# Tuning a nanobody against ThiS

ThiS is a small sulfur-carrier protein used in thiamine biosynthesis, and this one comes from Capnocytophaga. The nanobody's site lies near its N-terminus and spans two strands, a helix and the adjoining loops.

Target sequence: MEITINNQSVHFEKQPLLEELVLSFTSGKINGIAVALNGKVIAKEQWTATLVNTSDNVLIITATQGG

Starting nanobody: QVQLQESGGGLVQAGGSLRLSCAASGSNLSIFPMGWYRQAPGKEREFVAGILNDGAAEYADSVKGRFTISRDNAKNTVYLQMNSLKPEDTAVYYCAVLRLGYRGGRYVIRDDPFYWGQGTQVTVSS

Folding the sequences together gives this model.
């Protein structure tokens, strides 16, 4: 299956959980991370219950420290 | 299809060095943590070393200080430099695309990676 993470196409043989993708992308640094799945923000406590399907678009946004 | 191809294994005397390589194809793996596991005859597969996409490395206690993991994302390749080899390091070494979990407020490297390589034999003689 093919999914998109921050505009990059990635292939998986097994369906991933959203949390697994976020952990991989952020190197386990999830503080200050916002995640959208197909344009819909998914709360952190929902990541372990959210499966990602073929052609899904995952956007991972790292907040920087504001001035 | 994702494919992981290990190379660089072989026979080496105790105290010697080997460098393993793992070339990945079939997907963009630069965003994934990569690592190495090993399995000696009659034993369970065990974690050896892992490297995150930001370059942070983790090692099993048994190899810490002797092994170094690195990656070259432009070549989609992961390396394991093994120095000061011991007969106890004899095993089949598997490259893997690591799966992370989250426990106790921090990530953990799971025992069930996304992908396994085919394995390369390392034999350390005394």
């Amino acid at each position: 299956m093919e999914i998109t993470i921050n505009n990059q196409s990635v292939h998986f043989e097994k369906q991933p959980l959203l949390e697994e993708l976020v952990l991989s992308f952020t190197s386990g640094k999830i503080n200050g991370i916002a995640v959208a799945l197909n344009g819909k923000v998914i709360a952190k406590e929902q990541w372990t219950a959210t499966l990602v399907n073929t052609s899904d678009n995952v956007l991972i946004i790292t907040a920087t420290q504001g001035g | 299809q994702v494919q992981l191809q290990e190379s660089g294994g072989g026979l080496v005397q105790a105290g010697g060095s080997l460098r393993l390589s793992c070339a990945a194809s079939g997907s963009n793996l630069s965003i994934f943590p990569m690592g190495w596991y090993r399995q000696a005859p009659g034993k369970e597969r065990e974690f050896v070393a892992g490297i995150l996409n930001d370059g942070a490395a983790e090692y099993a206690d048994s190899v810490k200080g002797r092994f170094t993991i690195s990656r070259d994302n432009a070549k989609n390749t992961v390396y394991l430099q093994m120095n000061s080899l011991k007969p106890e390091d004899t095993a089949v070494y598997y490259c893997a695309v690591l799966r992370l979990g989250y426990r106790g407020g921090r990530y953990v490297i799971r025992d069930d990676p996304f992908y396994w390589g085919q394995g390369t034999q390392v034999t350390v003689s005394s």

Every structure and outcome here comes from prediction, with no affinity measured. Residues are numbered sequentially along each chain, without an antibody scheme. Each mutant is built from and compared with the template, the best design so far.

## 1. Tyr102Trp

The CDR3 change Tyr102Trp performs on a par with the starting design in silico, so the template keeps tyrosine. Either ring rests against target Leu23 and Ile30, and the larger indole finds no additional partner.

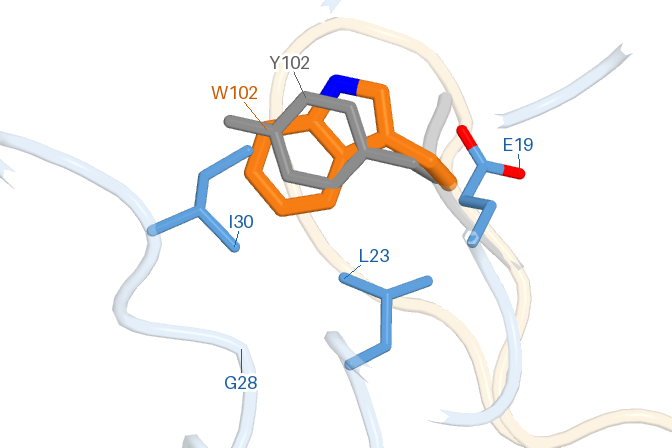
Tyr102Trp, with the old side chain in gray, the new one in orange, and target Glu19, Leu23, Gly28 and Ile30 in blue. Dashes in these pictures mark polar contacts in a single prediction; a bond that most other predictions lack is treated as absent in the text.

## 2. Phe114Gly

Phe114Gly, also in CDR3, underperforms the template by a wide margin in silico. The phenylalanine lies against target Phe12 and Glu20, whereas the glycine mutant cannot be placed reliably on ThiS. Removing the side chain probably leaves a gap and makes the loop more flexible.

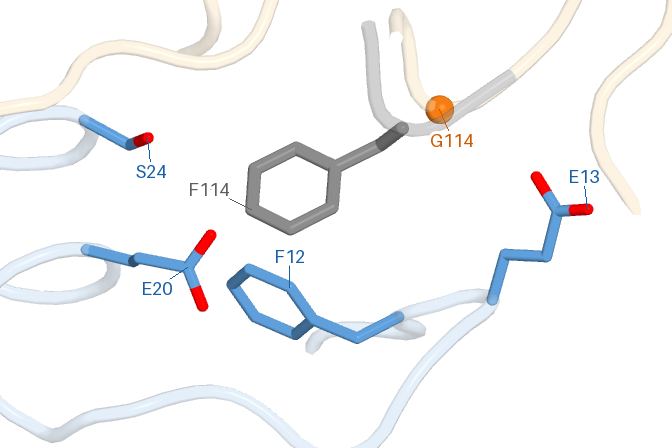
Phe114Gly beside target Phe12, Glu13, Glu20 and Ser24.

## 3. Pro33Lys

With Pro33Lys in CDR1, the nanobody heavily underperforms in silico. Proline touches Ser24 on the target helix, and with lysine no dependable complex emerges. A long, charged chain may fit poorly here, or the loop may need proline's rigidity.

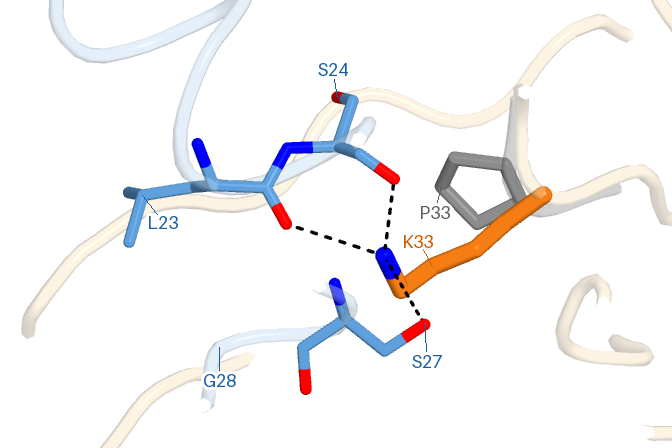
Pro33Lys with target Leu23, Ser24, Ser27 and Gly28.

## 4. Phe114Gln

Phe114Gln in CDR3 outperforms the starting design in silico and becomes the template. The position gives up its packing against target Phe12 and Glu20, but now hydrogen-bonds to the backbone of target Glu13 and Lys14 and leans on Lys14. An amide can both donate and accept hydrogen bonds, which plausibly suits this loop.

The surrounding interface shifts too. Binder Arg99 and the backbone of binder Asp112 engage target Lys14, and binder Tyr102 reaches target Glu19. Meanwhile, the binder loses hydrogen bonds to target Gln8 and the His11 backbone, and its Phe32 leaves target Ser24.

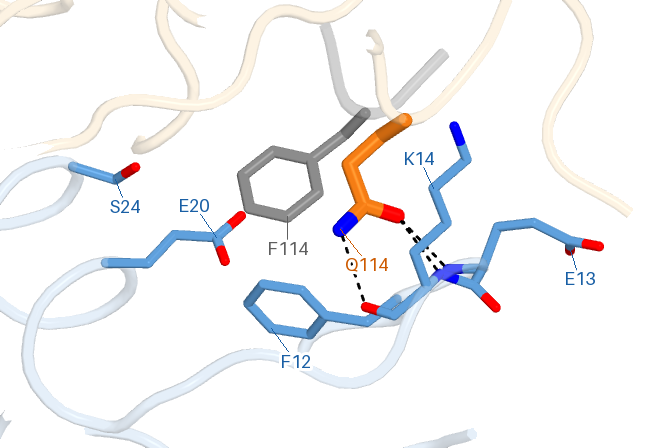
Phe114Gln among target Phe12, Glu13, Lys14, Glu20 and Ser24.

## 5. Tyr115Trp

Next door in CDR3, Tyr115Trp outperforms the template in silico and is carried forward with Gln114. Tyrosine both touches and hydrogen-bonds to target His11 and Glu13. Tryptophan forgoes those bonds and lies across target His11, Phe12 and Glu13, suggesting that broad coverage of this strand end is worth more than the polar links.

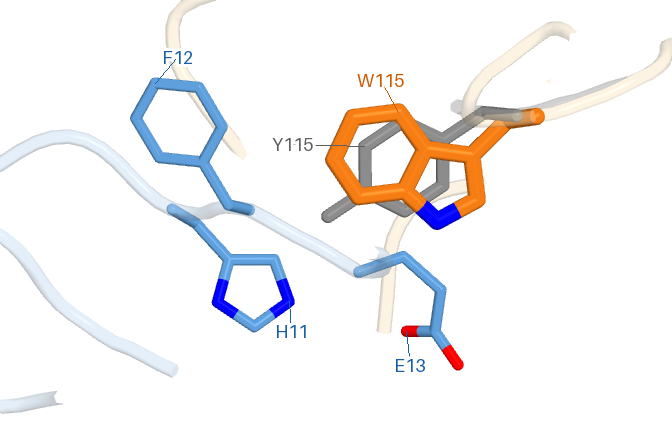
Tyr115Trp alongside target His11, Phe12 and Glu13.

## 6. Ser27Arg

The binder's CDR1 change Ser27Arg strongly underperforms in silico. Serine only grazes target His11, while arginine settles against it and forms a salt bridge with target Glu2. However, binder Ile31 loses its contact with target Phe25. That hydrophobic contact may matter more than a peripheral charge pair, whose benefit is often weakened by water.

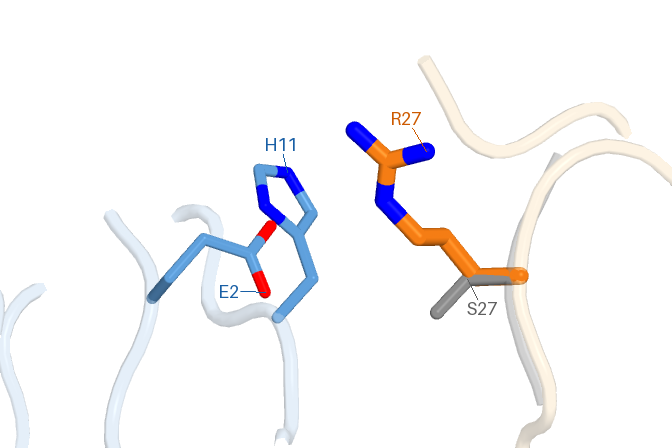
The binder's Ser27Arg near target Glu2 and His11.

## 7. Arg99His

In silico, the CDR3 mutant Arg99His underperforms severely. Arginine runs along target Lys14 and Glu20 and forms a salt bridge with the latter, despite the lysine's nearby positive charge. Histidine yields no trustworthy binding geometry. Being shorter and mostly neutral, it probably cannot sustain the bridge.

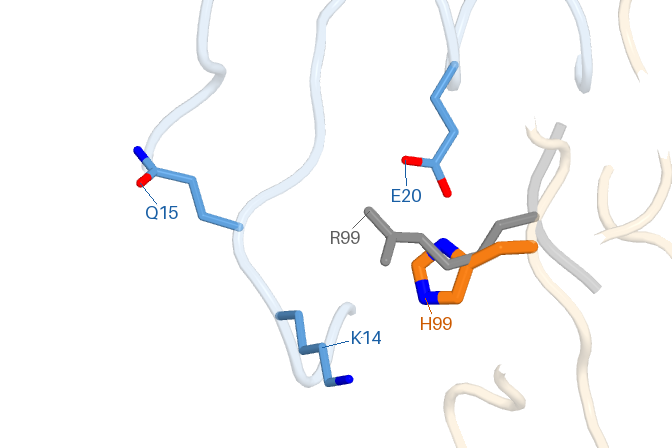
Arg99His with target Lys14, Gln15 and Glu20.

## 8. Tyr102Arg

Tyr102Arg in CDR3 roughly matches the template in silico and is not adopted. Arginine preserves the contacts with target Glu19, Leu23 and Ile30 and adds a salt bridge to Glu19, without evident benefit. Since tyrosine, tryptophan and arginine fare alike, covering this patch seems to matter more than the particular chemistry.

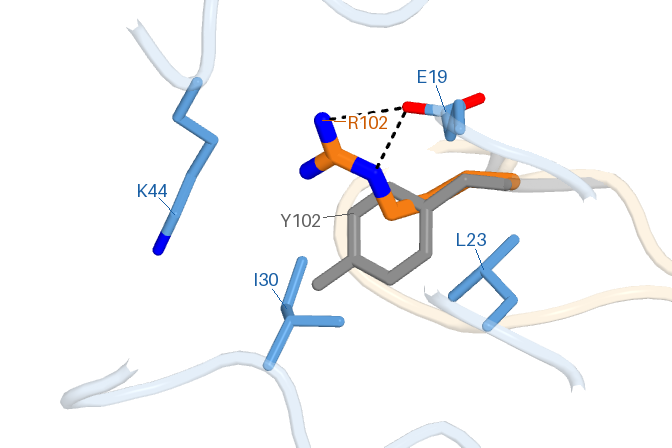
Tyr102Arg amid target Glu19, Leu23, Ile30 and Lys44.

## 9. Phe32Met

The CDR1 change Phe32Met comes out about level in silico, so phenylalanine stays. Methionine retains the contacts with target Val10 and Phe12 and also reaches Ser24. Elsewhere, gains around target His11 accompany losses such as binder Tyr102's contact with target Glu19. A long, flexible hydrophobic chain can apparently stand in for the ring.

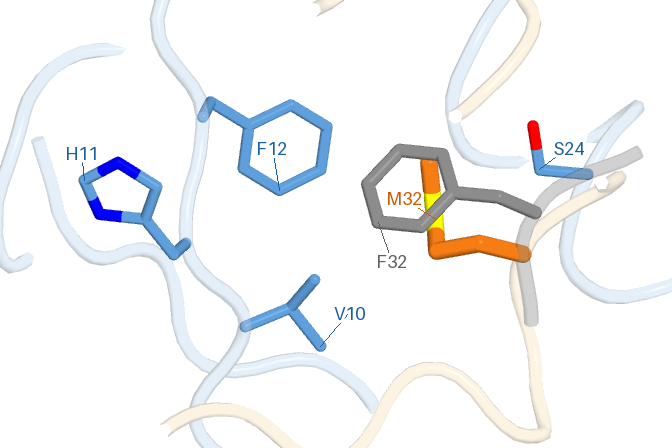
Phe32Met next to target Val10, His11, Phe12 and Ser24.

## 10. Gln114Thr

Gln114Thr in CDR3 greatly underperforms the template in silico. Glutamine bonds to the backbone of target Glu13 and Lys14, but the threonine mutant has no reliable placement. Although polar, threonine is short and branched, and probably cannot span the same distance.

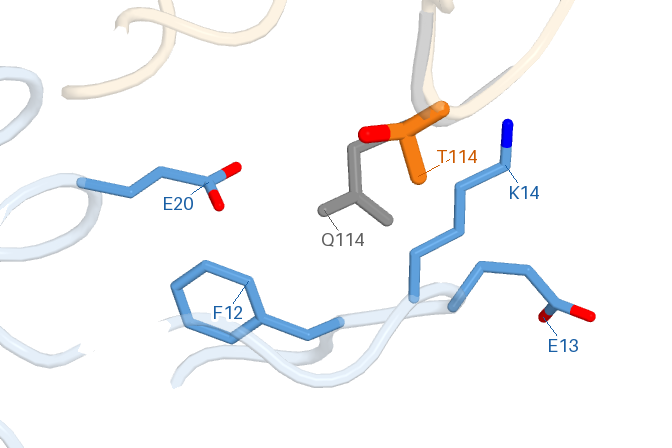
Gln114Thr laid onto the template's pose, with target Phe12, Glu13, Lys14 and Glu20.

## 11. Leu52Ala

In CDR2, Leu52Ala underperforms sharply in silico. Leucine sits against target Ser27, in the loop after the helix, and alanine hardly reaches it. Leucine may also support the neighboring polar contacts of CDR2, though the one weakened contact does not fully explain so large a drop.

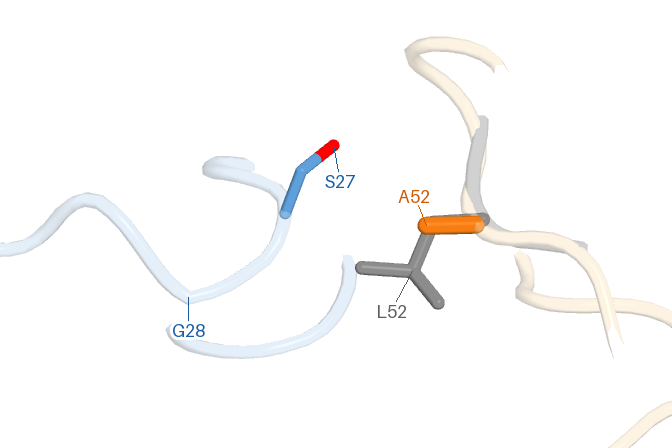
Leu52Ala opposite target Ser27 and Gly28.

## 12. Gln114Phe

Gln114Phe, which restores the original CDR3 residue, underperforms by a large margin in silico. A phenyl ring cannot supply glutamine's hydrogen bonds to the backbone of target Glu13 and Lys14, and no convincing complex is predicted. Phenylalanine does fit in the starting design, beside binder Tyr115, so it may be harder to accommodate next to Trp115.

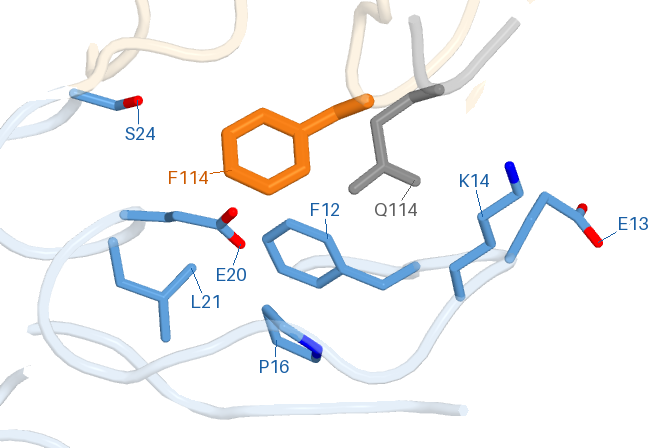
Gln114Phe with nearby target residues, including Phe12, Glu13, Lys14 and Glu20.

## 13. Arg99Tyr

With Arg99Tyr in CDR3, the design drastically underperforms in silico. Arginine contacts target Lys14 and pairs with Glu20, while the tyrosine mutant's position on ThiS is uncertain. Taken with histidine, this suggests that a bulky polar ring cannot replace a flexible chain ending in a positive charge.

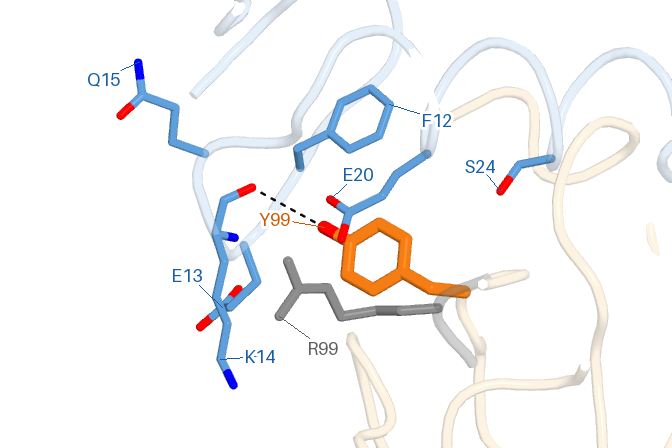
Arg99Tyr with target residues including Lys14, Gln15 and Glu20.

## 14. Ile31Phe

The CDR1 change Ile31Phe outperforms the template in silico, joining Gln114 and Trp115. Isoleucine touches target Val10 and Phe25. Phenylalanine keeps both and extends to target Ile5, Phe12, Leu21 and Ser24. The ring appears to fill the largely hydrophobic groove between strands and helix, outweighing a lost hydrogen bond from binder Asn53 to the backbone of target Phe25.

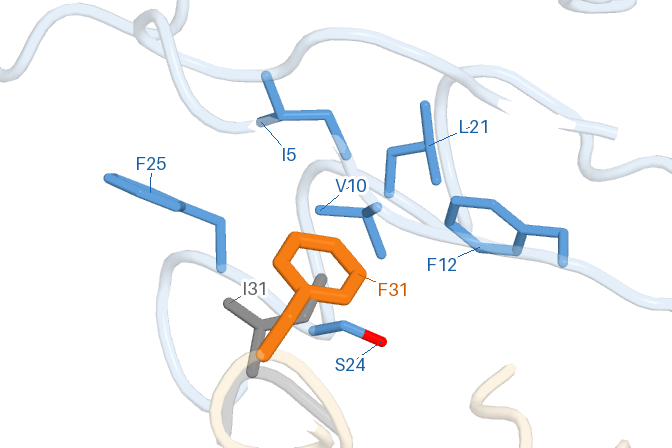
Ile31Phe among target Ile5, Val10, Phe12, Leu21, Ser24 and Phe25.

## 15. Gln114Glu

Gln114Glu in CDR3 underperforms the new template heavily in silico. Glutamate is shaped like glutamine, and the hydrogen bonds to the backbone of target Glu13 and Lys14 persist, but its packing moves from target Phe12 and Lys14 to Glu13.

Binder Arg99 also stops lying against target Lys14 and Glu20, and binder Asp112 loses its backbone bond to Lys14. New contacts, including a salt bridge from binder Arg110 to target Glu20, do not compensate. A negative charge near target Glu13 and Glu20 probably unsettles this part of the interface.

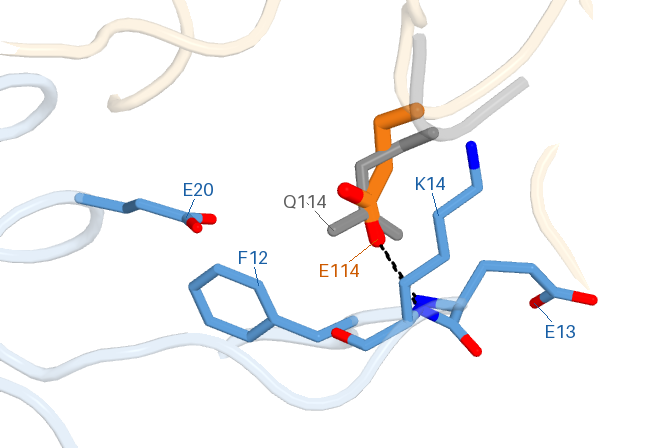
Gln114Glu beside target Phe12, Glu13, Lys14 and Glu20.

## 16. Phe32Val

In silico, Phe32Val in CDR1 underperforms by a long way. Phenylalanine presses against target Val10 and Phe12, whereas valine only brushes Val10 and Ser24. Binder Phe31 also loses target Phe12, Leu21 and Ser24, although the nanobody picks up contacts at target Gln8 and His11. Given the earlier tolerance of methionine, position 32 seems to need length, both to reach the strand and to keep its neighbor seated.

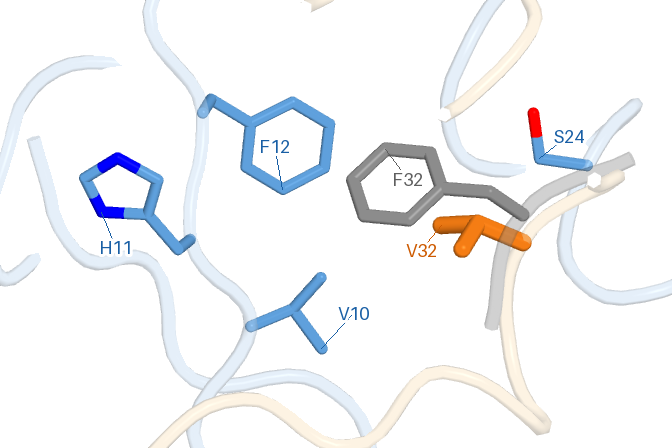
Phe32Val with target Val10, His11, Phe12 and Ser24.

## The resulting nanobody

The best design carries Ile31Phe, Phe114Gln and Tyr115Trp. It far outperforms the starting nanobody in silico, and its interface is predicted with confidence.

Final sequence: QVQLQESGGGLVQAGGSLRLSCAASGSNLSFFPMGWYRQAPGKEREFVAGILNDGAAEYADSVKGRFTISRDNAKNTVYLQMNSLKPEDTAVYYCAVLRLGYRGGRYVIRDDPQWWGQGTQVTVSS

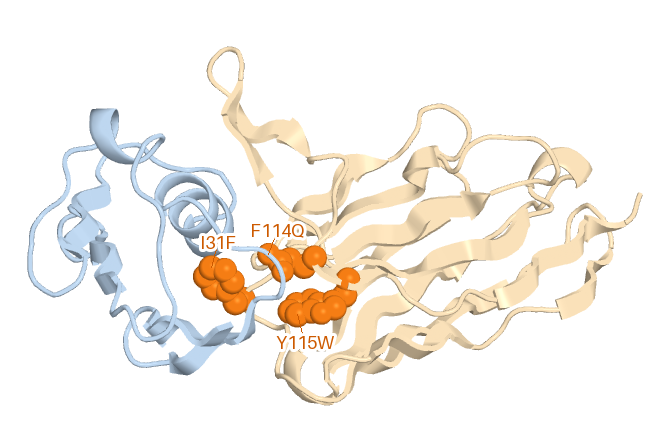
The whole final complex, with ThiS in pale blue, the nanobody in pale orange, and the side chains that differ from the start as orange spheres.

## What ThiS wants from a binder

The predictions favor large hydrophobic side chains over the target's strands and the groove beside them. Binder Phe31 fills the space around target Val10, Phe12, Leu21 and Phe25, with a long nonpolar neighbor at position 32, while binder Trp115 covers target His11 through Glu13.

Around target Glu13, Lys14 and Glu20, the preference is polar and specific: a neutral glutamine at binder position 114 to reach the backbone, and arginine at 99 to pair with Glu20. Beyond the helix, binder Leu52 rests on target Ser27. Binder Asn53 and Asp54 hydrogen-bond to that serine, and Asp54 pairs with target Lys29, though neither binder residue is varied here. Binder position 102, over target Leu23 and Ile30, accepts all the large side chains tried.

On the binder, the predictions argue against short side chains at 32, 52 and 114, an acid or a return to phenylalanine at 114, rings at 99, lysine at 33 and arginine at 27. They also give little reason to chase extra salt bridges, since no mutant that adds one outperforms its template.